The target, a YqgF/RNase H-like domain-containing protein: MPVLLGFDPGRDKCGVVLRSARGEWLFQEVVPAAAALEIIYNLYQQYQPDVLVMGDQTTHRQWRQQLQQRLPGVNLVTVDERYSTLEAQNKYWKLYPAQGWRRLLPPGLRPLPRPVDDVAAMILVERYCQQHSPA

The starting binder, a nanobody: EVQLVESGGGVVQPGGSLRLSCAASGSSSRIDAWYWYRQAAGIERELIATIFSENSTMYVDSVKGRFTISRDNSENTMYLQMNSLRAEDTGLYYCAAFIFSRPGIGEYWGQGTLVTVSS

Modelled complex:
């Protein structure tokens, strides 16, 4: 299995995740957009990911150019990110089950306790795997 | 309205240690992420260490094993313990702090503290 870096770019915040060849999440953070390139560069030096998976939203061309300049030869693949934010909200609650008063609300109405751009990046990695896996 | 003040810089011999501090004032909100940058003369400012909300840390290779980033949320302060200092660690050290919010992001920078490593 490839080592995968997932990147959910945003104007102010980005999600960055790293999945090992065994399917373990070795890095999962919401990061400032201004620091995202340096964080991704550091993850490349440390883990040598095989693929950088990125969303295909409005700014992806600008991010692609910056990533290719910073990481010459990067294997950058875009995936459809439509509805990834909504799916991230639902996935967050599956990963971190609601407690206390939040359990009284339907999942779609539960307020998130933090940004979930990292979970959105996980969804992008999962979409890549679905498109590039025989299973 | 958030202001960052670095302290702890100074002159130290090679192999020595320094502890830098970065204190945030003017905000009741918890800082979500803290970053240390450094800038040597004639070189662009570079990220060297990061600490996130769950004590997850990241270091560039040149400082890994020698520098330790930490935070004290009750004092709204970040620290950088620098051990085994080398001449190439000389430079201005800047802290940066980020507060994530739904309408935008708060990004704040300190003025820098000078670290000189010379024999």
């Amino acid at each position: 299995m490839p080592v995968l870096l997932g990147f959910d770019p945003g104007r102010d915040k980005c999600g960055v995740v790293l999945r090992s060849a065994r399917g373990e999440w070795l890095f999962q953070e919401v990061v400032p957009a201004a620091a995202a390139l340096e964080i991704i560069y550091n993850l490349y030096q440390q883990y040598q990911p095989d693929v950088l998976v990125m969303g295909d939203q409005t700014t992806h061309r600008q991010w692609r150019q910056q990533l290719q300049q910073r990481l010459p030869g990067v294997n950058l693949v875009t995936v459809d990110e439509r509805y990834s934010t909504l799916e991230a909200q639902n996935k967050y609650w599956k990963l971190y089950p609601a407690q206390g008063w939040r359990r009284l609300l339907p999942p779609g109405l539960r307020p998130l306790p933090r940004p979930v751009d990292d979970v959105a990046a996980m969804i992008l990695v999962e979409r890549y795997c679905q498109q590039h896996s025989p299973a | 309205e958030v202001q960052l003040v670095e302290s702890g810089g100074g002159v130290v011999q090679p192999g020595g240690s320094l502890r830098l501090s970065c204190a945030a004032s003017g905000s009741s909100s918890r800082i979500d992420a803290w970053y240390w940058y450094r800038q040597a003369a004639g070189i662009e400012r570079e990220l060297i260490a990061t600490i996130f909300s769950e004590n997850s840390t990241m270091y560039v290779d040149s400082v890994k094993g020698r520098f330790t980033i930490s935070r004290d949320n009750s004092e709204n302060t970040m620290y950088l313990q620098m051990n085994s200092l080398r001449a190439e660690d000389t430079g201005l050290y800047y802290c940066a702090a980020f507060i994530f919010s739904r309408p935008g992001i708060g990004e704040y920078w300190g003025q820098g503290t000078l670290v000189t490593v010379s024999s």

The site centres on a target strand running from Phe27 to Pro32, flanked by a helix bearing Ala35, Glu38, Ile39 and Asn42 and by loops bearing Asp12, Lys13, Arg114 and Pro115. Numbering runs sequentially along each chain and follows no antibody scheme.

All structures and outcomes here are computed predictions, untested by experiment. Each design makes changes to the template, the best binder so far, which at first is the starting sequence.

## Design 1: positions 58 and 100

How does Met58→Leu/Phe100→Tyr affect the bound state? It is predicted to be destabilised. In the template, Met58 lies against target Phe27, Ile39, Asn42 and Leu43, while Phe100 covers target Lys13, Val30, Val31, Pro32 and Pro115. The variant cannot be placed reliably, so either change could be responsible.

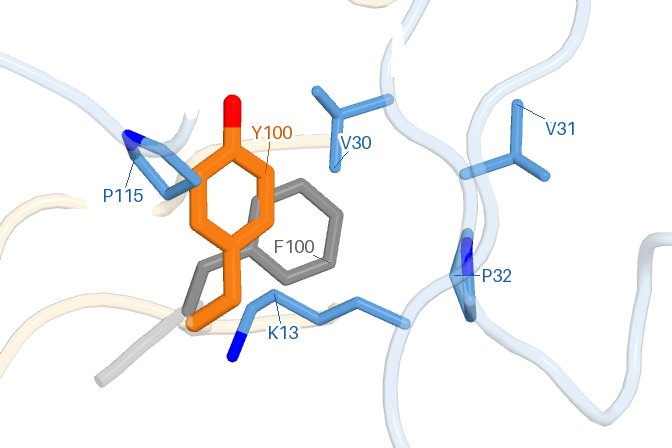
Phe100→Tyr on the template's pose, with the old side chain gray, the new one orange, and target Lys13, Val30, Val31, Pro32 and Pro115 blue. Each close-up shows one of several predicted models, with close polar atoms joined by dashes; only those that persist from model to model count as bonds in the text.

## Design 2: positions 28 and 105

Does Ser28→Ile/Ile105→Leu improve binding, or is it a liability? It is a predicted liability. Binder Ser28 has no stable contact, whereas Ile105 rests on target Asp12 and Pro32. Leucine's different branching might fit less well, but no dependable pose emerges to explain the result.

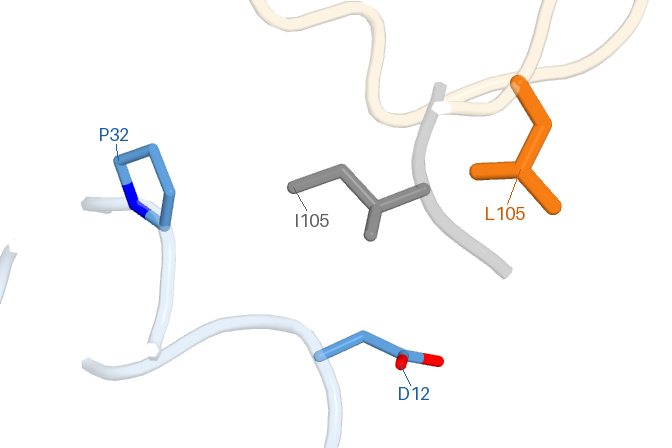
Ile105→Leu on the template's pose, beside target Asp12 and Pro32.

## Design 3: positions 35 and 52

What does Tyr35→Leu/Phe52→Lys do to affinity? Predicted affinity falls sharply. Binder Tyr35 meets target Pro32, Ala35 and Ile39, and binder Phe52 meets target Phe27, Glu29 and Val31. Taking both rings off this largely nonpolar surface probably costs too much packing, though the variant's placement is uncertain.

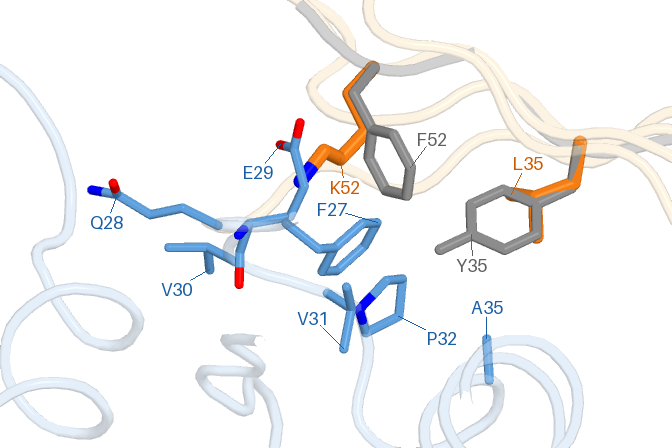
Tyr35→Leu/Phe52→Lys on the template's pose, with target Phe27 through Pro32 and Ala35.

## Design 4: position 107

Will Glu107→Arg let the binder engage the target more strongly? No, much less strongly, according to the prediction. Glu107, in the binder's CDR3 loop, only grazes target Ala34, and the variant has no convincing pose. So faint a contact does not explain so large a loss.

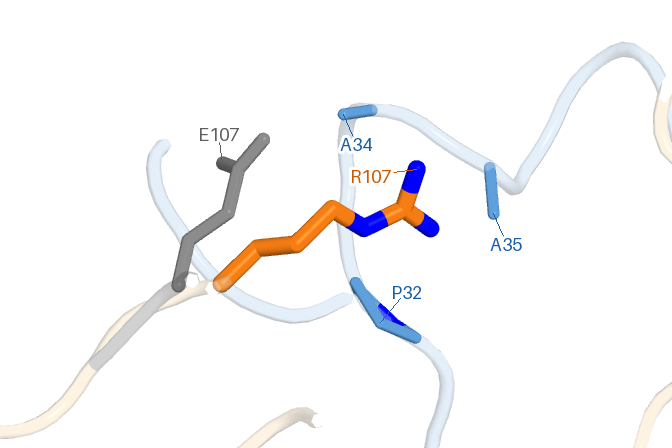
Glu107→Arg on the template's pose, near target Pro32, Ala34 and Ala35.

## Design 5: positions 100 and 105

What happens to the bound state with Phe100→Asp/Ile105→Val? The modelled complex is greatly destabilised. Both original side chains lean on target Pro32. Aspartate would bring a charge to the nonpolar patch there, and valine would shorten the neighbouring contact, though no trustworthy pose confirms either explanation.

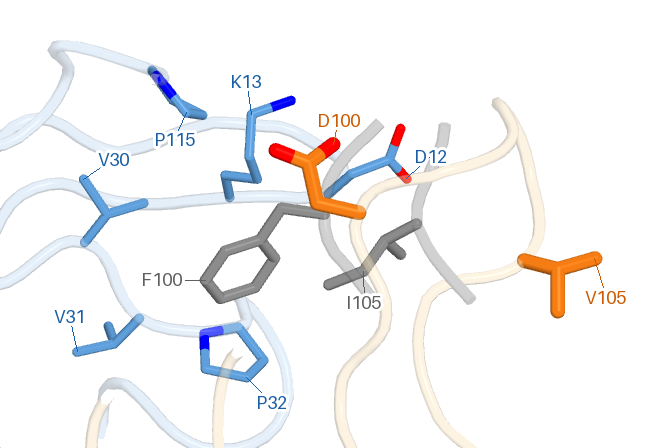
Phe100→Asp/Ile105→Val on the template's pose, with target Asp12, Lys13, Val30 through Pro32, and Pro115.

## Design 6: positions 35 and 102

Is Tyr35→Trp/Arg102→Lys a help or a liability? It is computed to be a liability. Binder Arg102 only brushes target Lys13, while Tyr35 fits against target Pro32, Ala35 and Ile39. Tryptophan may suit that spot poorly, but the pose is unresolved and neither change is tested alone.

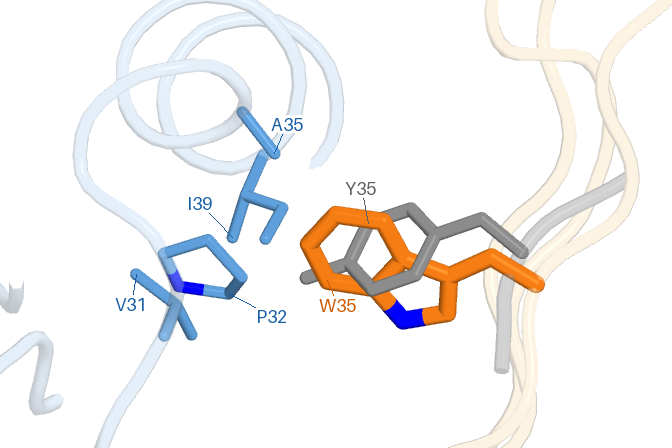
Tyr35→Trp with target Val31, Pro32, Ala35 and Ile39.

## Design 7: position 54

How does affinity respond to Glu54→Arg? Predicted affinity rises greatly, and this design becomes the template. Glu54, in the binder's CDR2 loop, has no lasting contact. Arg54 lies along target Gln28 and Glu29 and hydrogen bonds to the Gln28 backbone and to target Tyr96. Its own backbone bonds to Glu29, as does binder Ser53.

The long arginine seems to fasten CDR2 to the strand, and removing a negative charge near target Glu29 may also help. These gains apparently outweigh the nearby like charge of target Arg114.

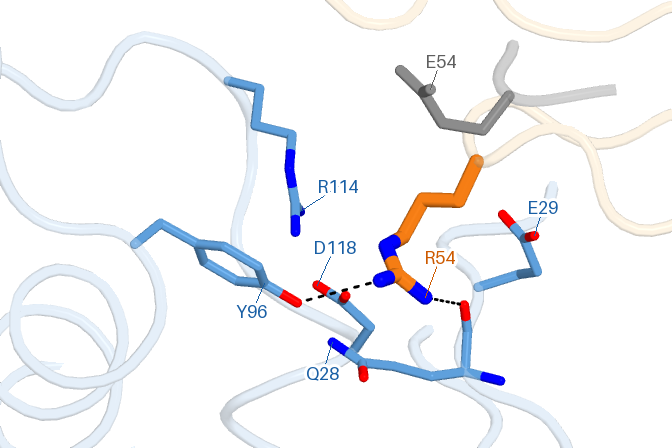
Glu54→Arg with target Gln28, Glu29, Tyr96, Arg114 and Asp118.

## Design 8: positions 52 and 98

Will Phe52→Tyr/Phe98→Val give a stronger hold? No, the predicted hold is weaker. Binder Val98 still reaches target Pro32, but Tyr52 loses target Phe27. Binder Tyr35 and Leu47 also lose contact with the target helix, which new contacts from binder Arg54 and Ser56 seem unable to offset.

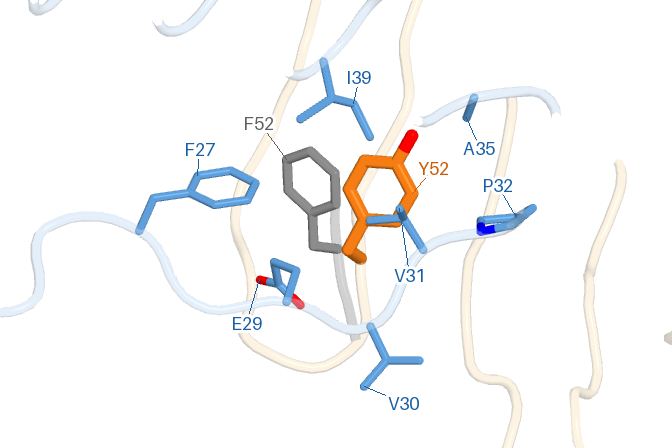
Phe52→Tyr with target Phe27, Glu29, Val31, Ala35 and Ile39.

## Design 9: positions 33 and 105

How would you characterise the impact of Ala33→Ser/Ile105→Arg on the bound state? It is predicted to be stabilised, and both changes enter the template. Binder position 33 has no consistent contact before or after. Arg105 keeps target Asp12, whose charge it complements, and leaves target Pro32.

Binder Phe98 now spreads onto target Lys13, Val30 and Val31, while binder Tyr35, Phe52 and Arg54 give up some packing. The benefit may come from CDR3 settling differently, but neither change can claim it alone.

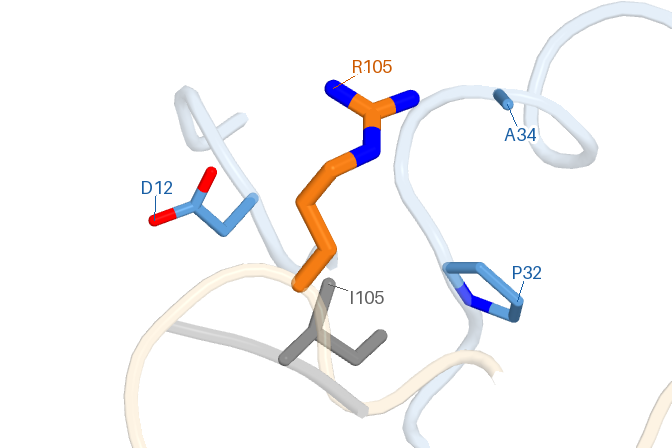
Ile105→Arg with target Asp12, Pro32 and Ala34.

## Design 10: position 52

Does Phe52→Tyr alone improve binding or impair it? It severely impairs predicted binding. The ring still touches target Phe27 and Glu29, but both it and binder Met58 lose target Ile39. The added hydroxyl probably cannot be accommodated where strand and helix form a nonpolar surface.

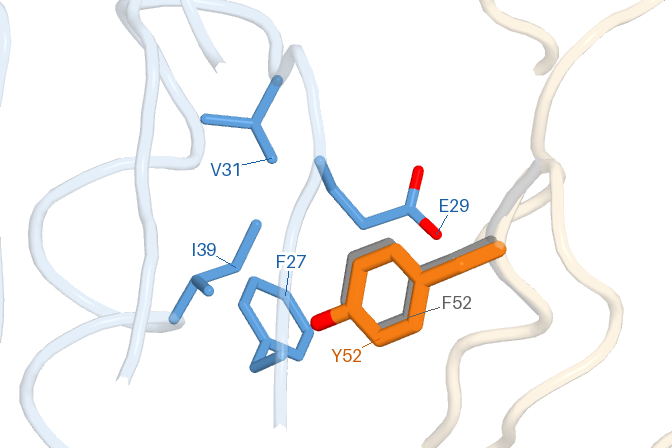
Phe52→Tyr with target Phe27, Glu29, Val31 and Ile39.

## Design 11: positions 52 and 105

What is the effect of Phe52→His/Arg105→Lys on affinity? Computed affinity decreases. Binder Lys105 stays on target Asp12, but His52 loses target Ile39, even as binder Met58 picks up target Phe27. The smaller, more polar ring is a plausible cause, although the lysine may contribute.

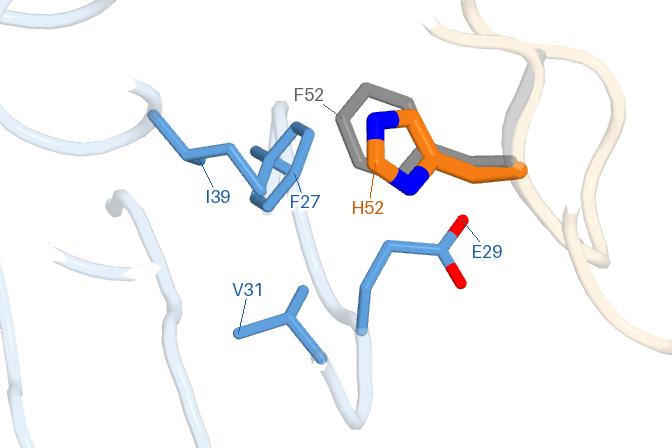
Phe52→His with target Phe27, Glu29, Val31 and Ile39.

## Design 12: positions 98 and 100

Will Phe98→Leu/Phe100→Leu make the binder engage more strongly? Yes, it is expected to, and the pair joins the template. Leu98 covers less than the ring it replaces, keeping target Val31 and Pro32. Leu100 retains target Val30, Arg114 and Pro115 and adds Lys13.

Binder Arg105 now forms a salt bridge with target Asp12, and the binder's framework residues Leu47 and Val60 gain helix contacts, though its Arg102 loses a backbone hydrogen bond to target Lys13. Together, the smaller side chains may let the surfaces sit closer.

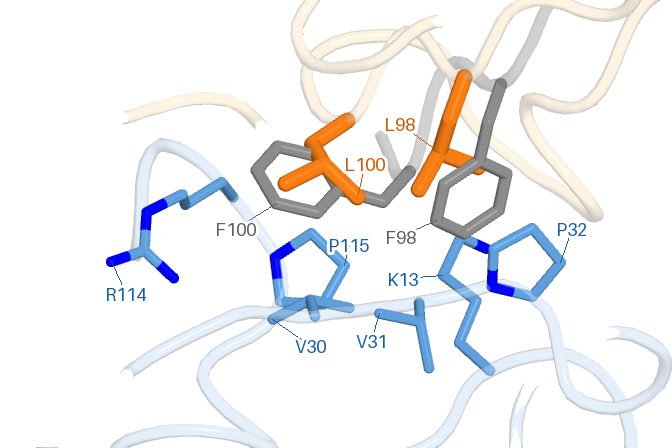
Phe98→Leu/Phe100→Leu with target Lys13, Val30 through Pro32, Arg114 and Pro115.

## Design 13: position 52

How does the bound state fare with Phe52→Arg? It is heavily destabilised in the prediction. Binder Phe52 sits against target Phe27, Glu29 and Ile39, and the variant finds no reliable pose. Any attraction to Glu29 presumably fails to repay the cost of putting a charge among nonpolar neighbours.

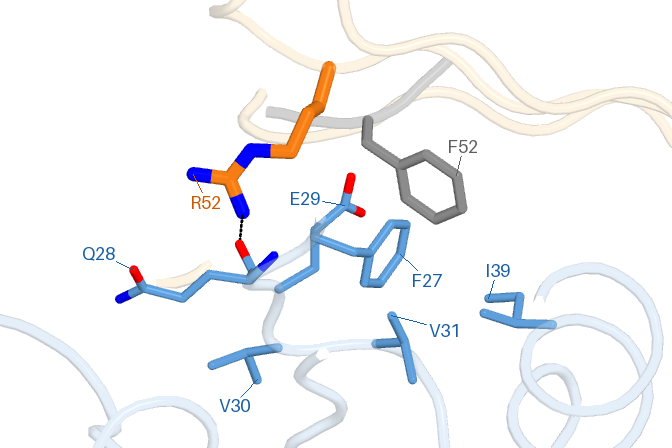
Phe52→Arg with target Phe27 through Val31 and Ile39.

## Design 14: position 52

Is Phe52→Trp an improvement or a liability? As modelled, it is a liability. Tryptophan preserves the contacts with target Phe27, Glu29 and Ile39, but binder Ser53 and Arg54 lose their hydrogen bonds to Glu29. The larger ring appears to push its neighbours off the strand.

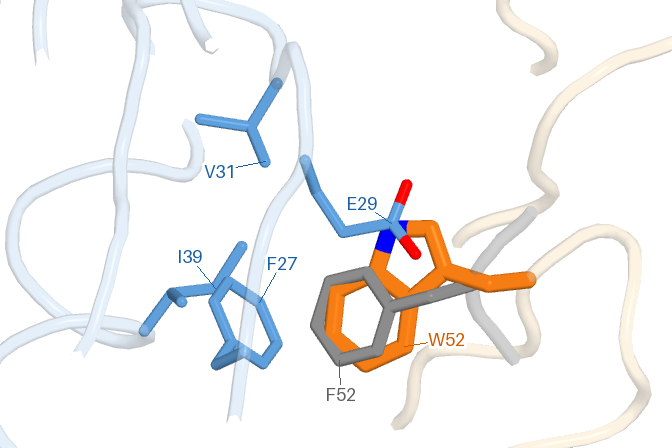
Phe52→Trp with target Phe27, Glu29, Val31 and Ile39.

## Design 15: positions 35 and 52

Where does Tyr35→Asp/Phe52→Tyr take affinity? Predicted affinity drops steeply. Aspartate replaces a ring resting on target Pro32 and Ala35, and the binder's placement becomes uncertain. A charge may be unwelcome there, but Phe52→Tyr is very costly by itself, so the aspartate's share is unknown.

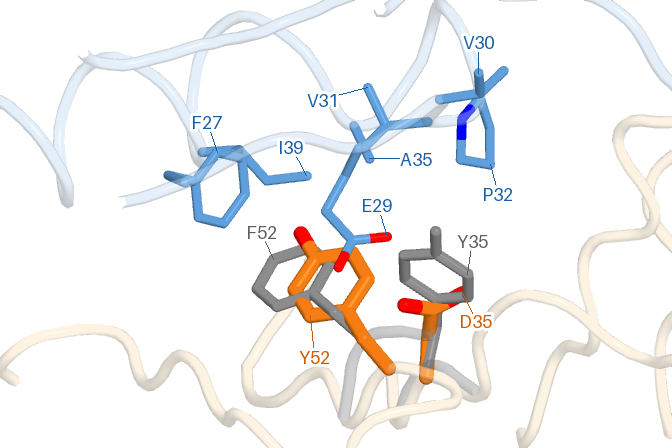
Tyr35→Asp/Phe52→Tyr on the template's pose, with target Phe27, Glu29, Pro32, Ala35 and Ile39.

## Design 16: position 105

Will Arg105→Leu strengthen engagement? No, predicted binding is about as strong, and the template keeps arginine. The salt bridge to target Asp12 disappears, along with contacts from binder positions 100, 104 and 105 to target Lys13. Leu105 settles on target Pro115 instead, and this nonpolar contact may compensate.

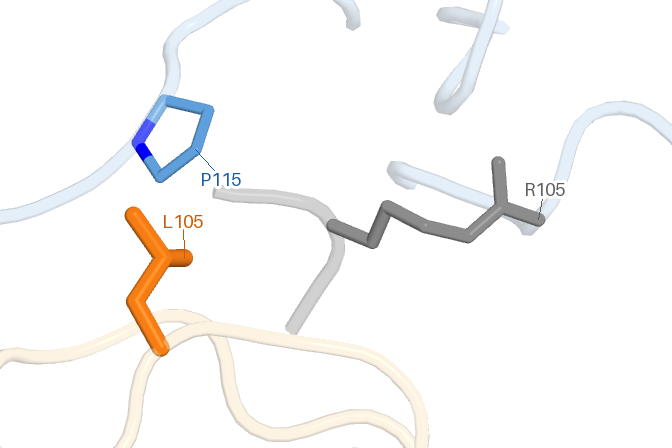
Arg105→Leu beside target Pro115, with the template laid onto the new pose.

## Design 17: positions 98 and 105

What does Leu98→Tyr/Arg105→Gly mean for the bound state? The computed complex is destabilised. Binder Tyr98 adds target Val30, but Gly105 holds no steady contact. Binder Leu100 loses target Lys13 and Pro115, and binder Gly104 loses its backbone bond to Lys13. Unlike leucine, glycine may offer nothing in exchange, though the tyrosine could also disturb the loop.

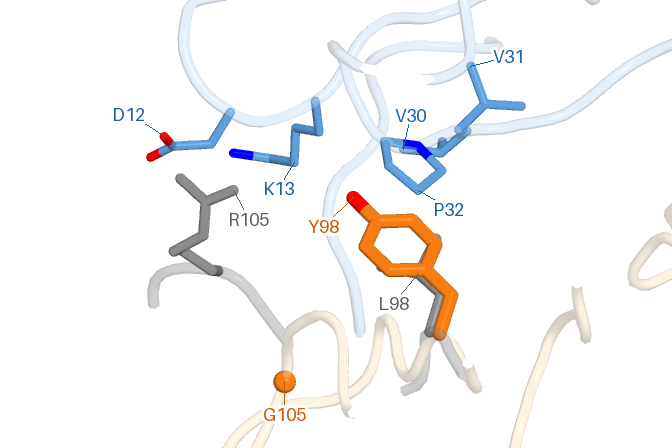
Leu98→Tyr/Arg105→Gly with target Asp12, Lys13 and Val30 through Pro32.

## Design 18: positions 100 and 105

Does Leu100→Glu/Arg105→Val help binding or hinder it? It is predicted to hinder it badly. Binder Glu100 keeps only target Arg114, Val105 trades target Asp12 and Lys13 for Pro115, and binder Gly104 also releases Lys13. A new salt bridge between binder Arg54 and target Glu29 apparently cannot make up for the loosened CDR3.

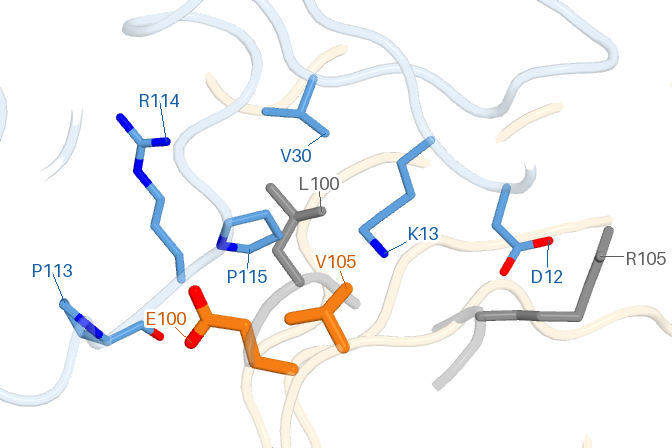
Leu100→Glu/Arg105→Val with target Asp12, Lys13, Val30 and Pro113 through Pro115.

## What the predictions favor

Design 12 is the best overall, with predicted binding far better than the starting binder's. It carries Ala33→Ser/Glu54→Arg/Phe98→Leu/Phe100→Leu/Ile105→Arg, and its interface is modelled with confidence.

Its sequence: EVQLVESGGGVVQPGGSLRLSCAASGSSSRIDSWYWYRQAAGIERELIATIFSRNSTMYVDSVKGRFTISRDNSENTMYLQMNSLRAEDTGLYYCAALILSRPGRGEYWGQGTLVTVSS

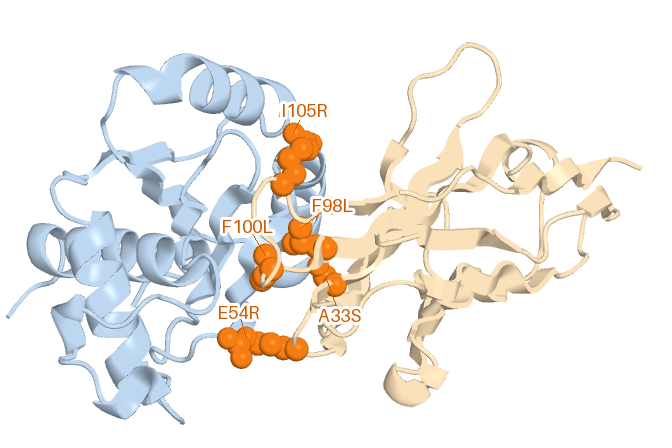
The whole final complex, with the target pale blue, the binder pale orange, and side chains that differ from the start as orange spheres.

In the binder's CDR2, the predictions favor phenylalanine at 52, against target Phe27, Glu29 and Ile39. Every design with a more polar, charged or larger residue there fares worse. Arginine at 54 gives the clearest gain, joining Ser53 in hydrogen bonds to the target strand. Binder Tyr35, Leu47, Met58, Tyr59 and Val60 cover the target helix, mostly through packing.

In CDR3, the predictions favor leucines at 98 and 100, taken together, over phenylalanines for the surface around target Val30, Pro32 and Pro115. With these in place, binder position 105 accepts either arginine reaching target Asp12 or leucine reaching target Pro115.

The predictions argue against replacing binder Phe52 or putting arginine at 107. Acidic residues at binder positions 35 and 100, and glycine or valine at 105, also look best avoided, although that evidence comes only from paired changes.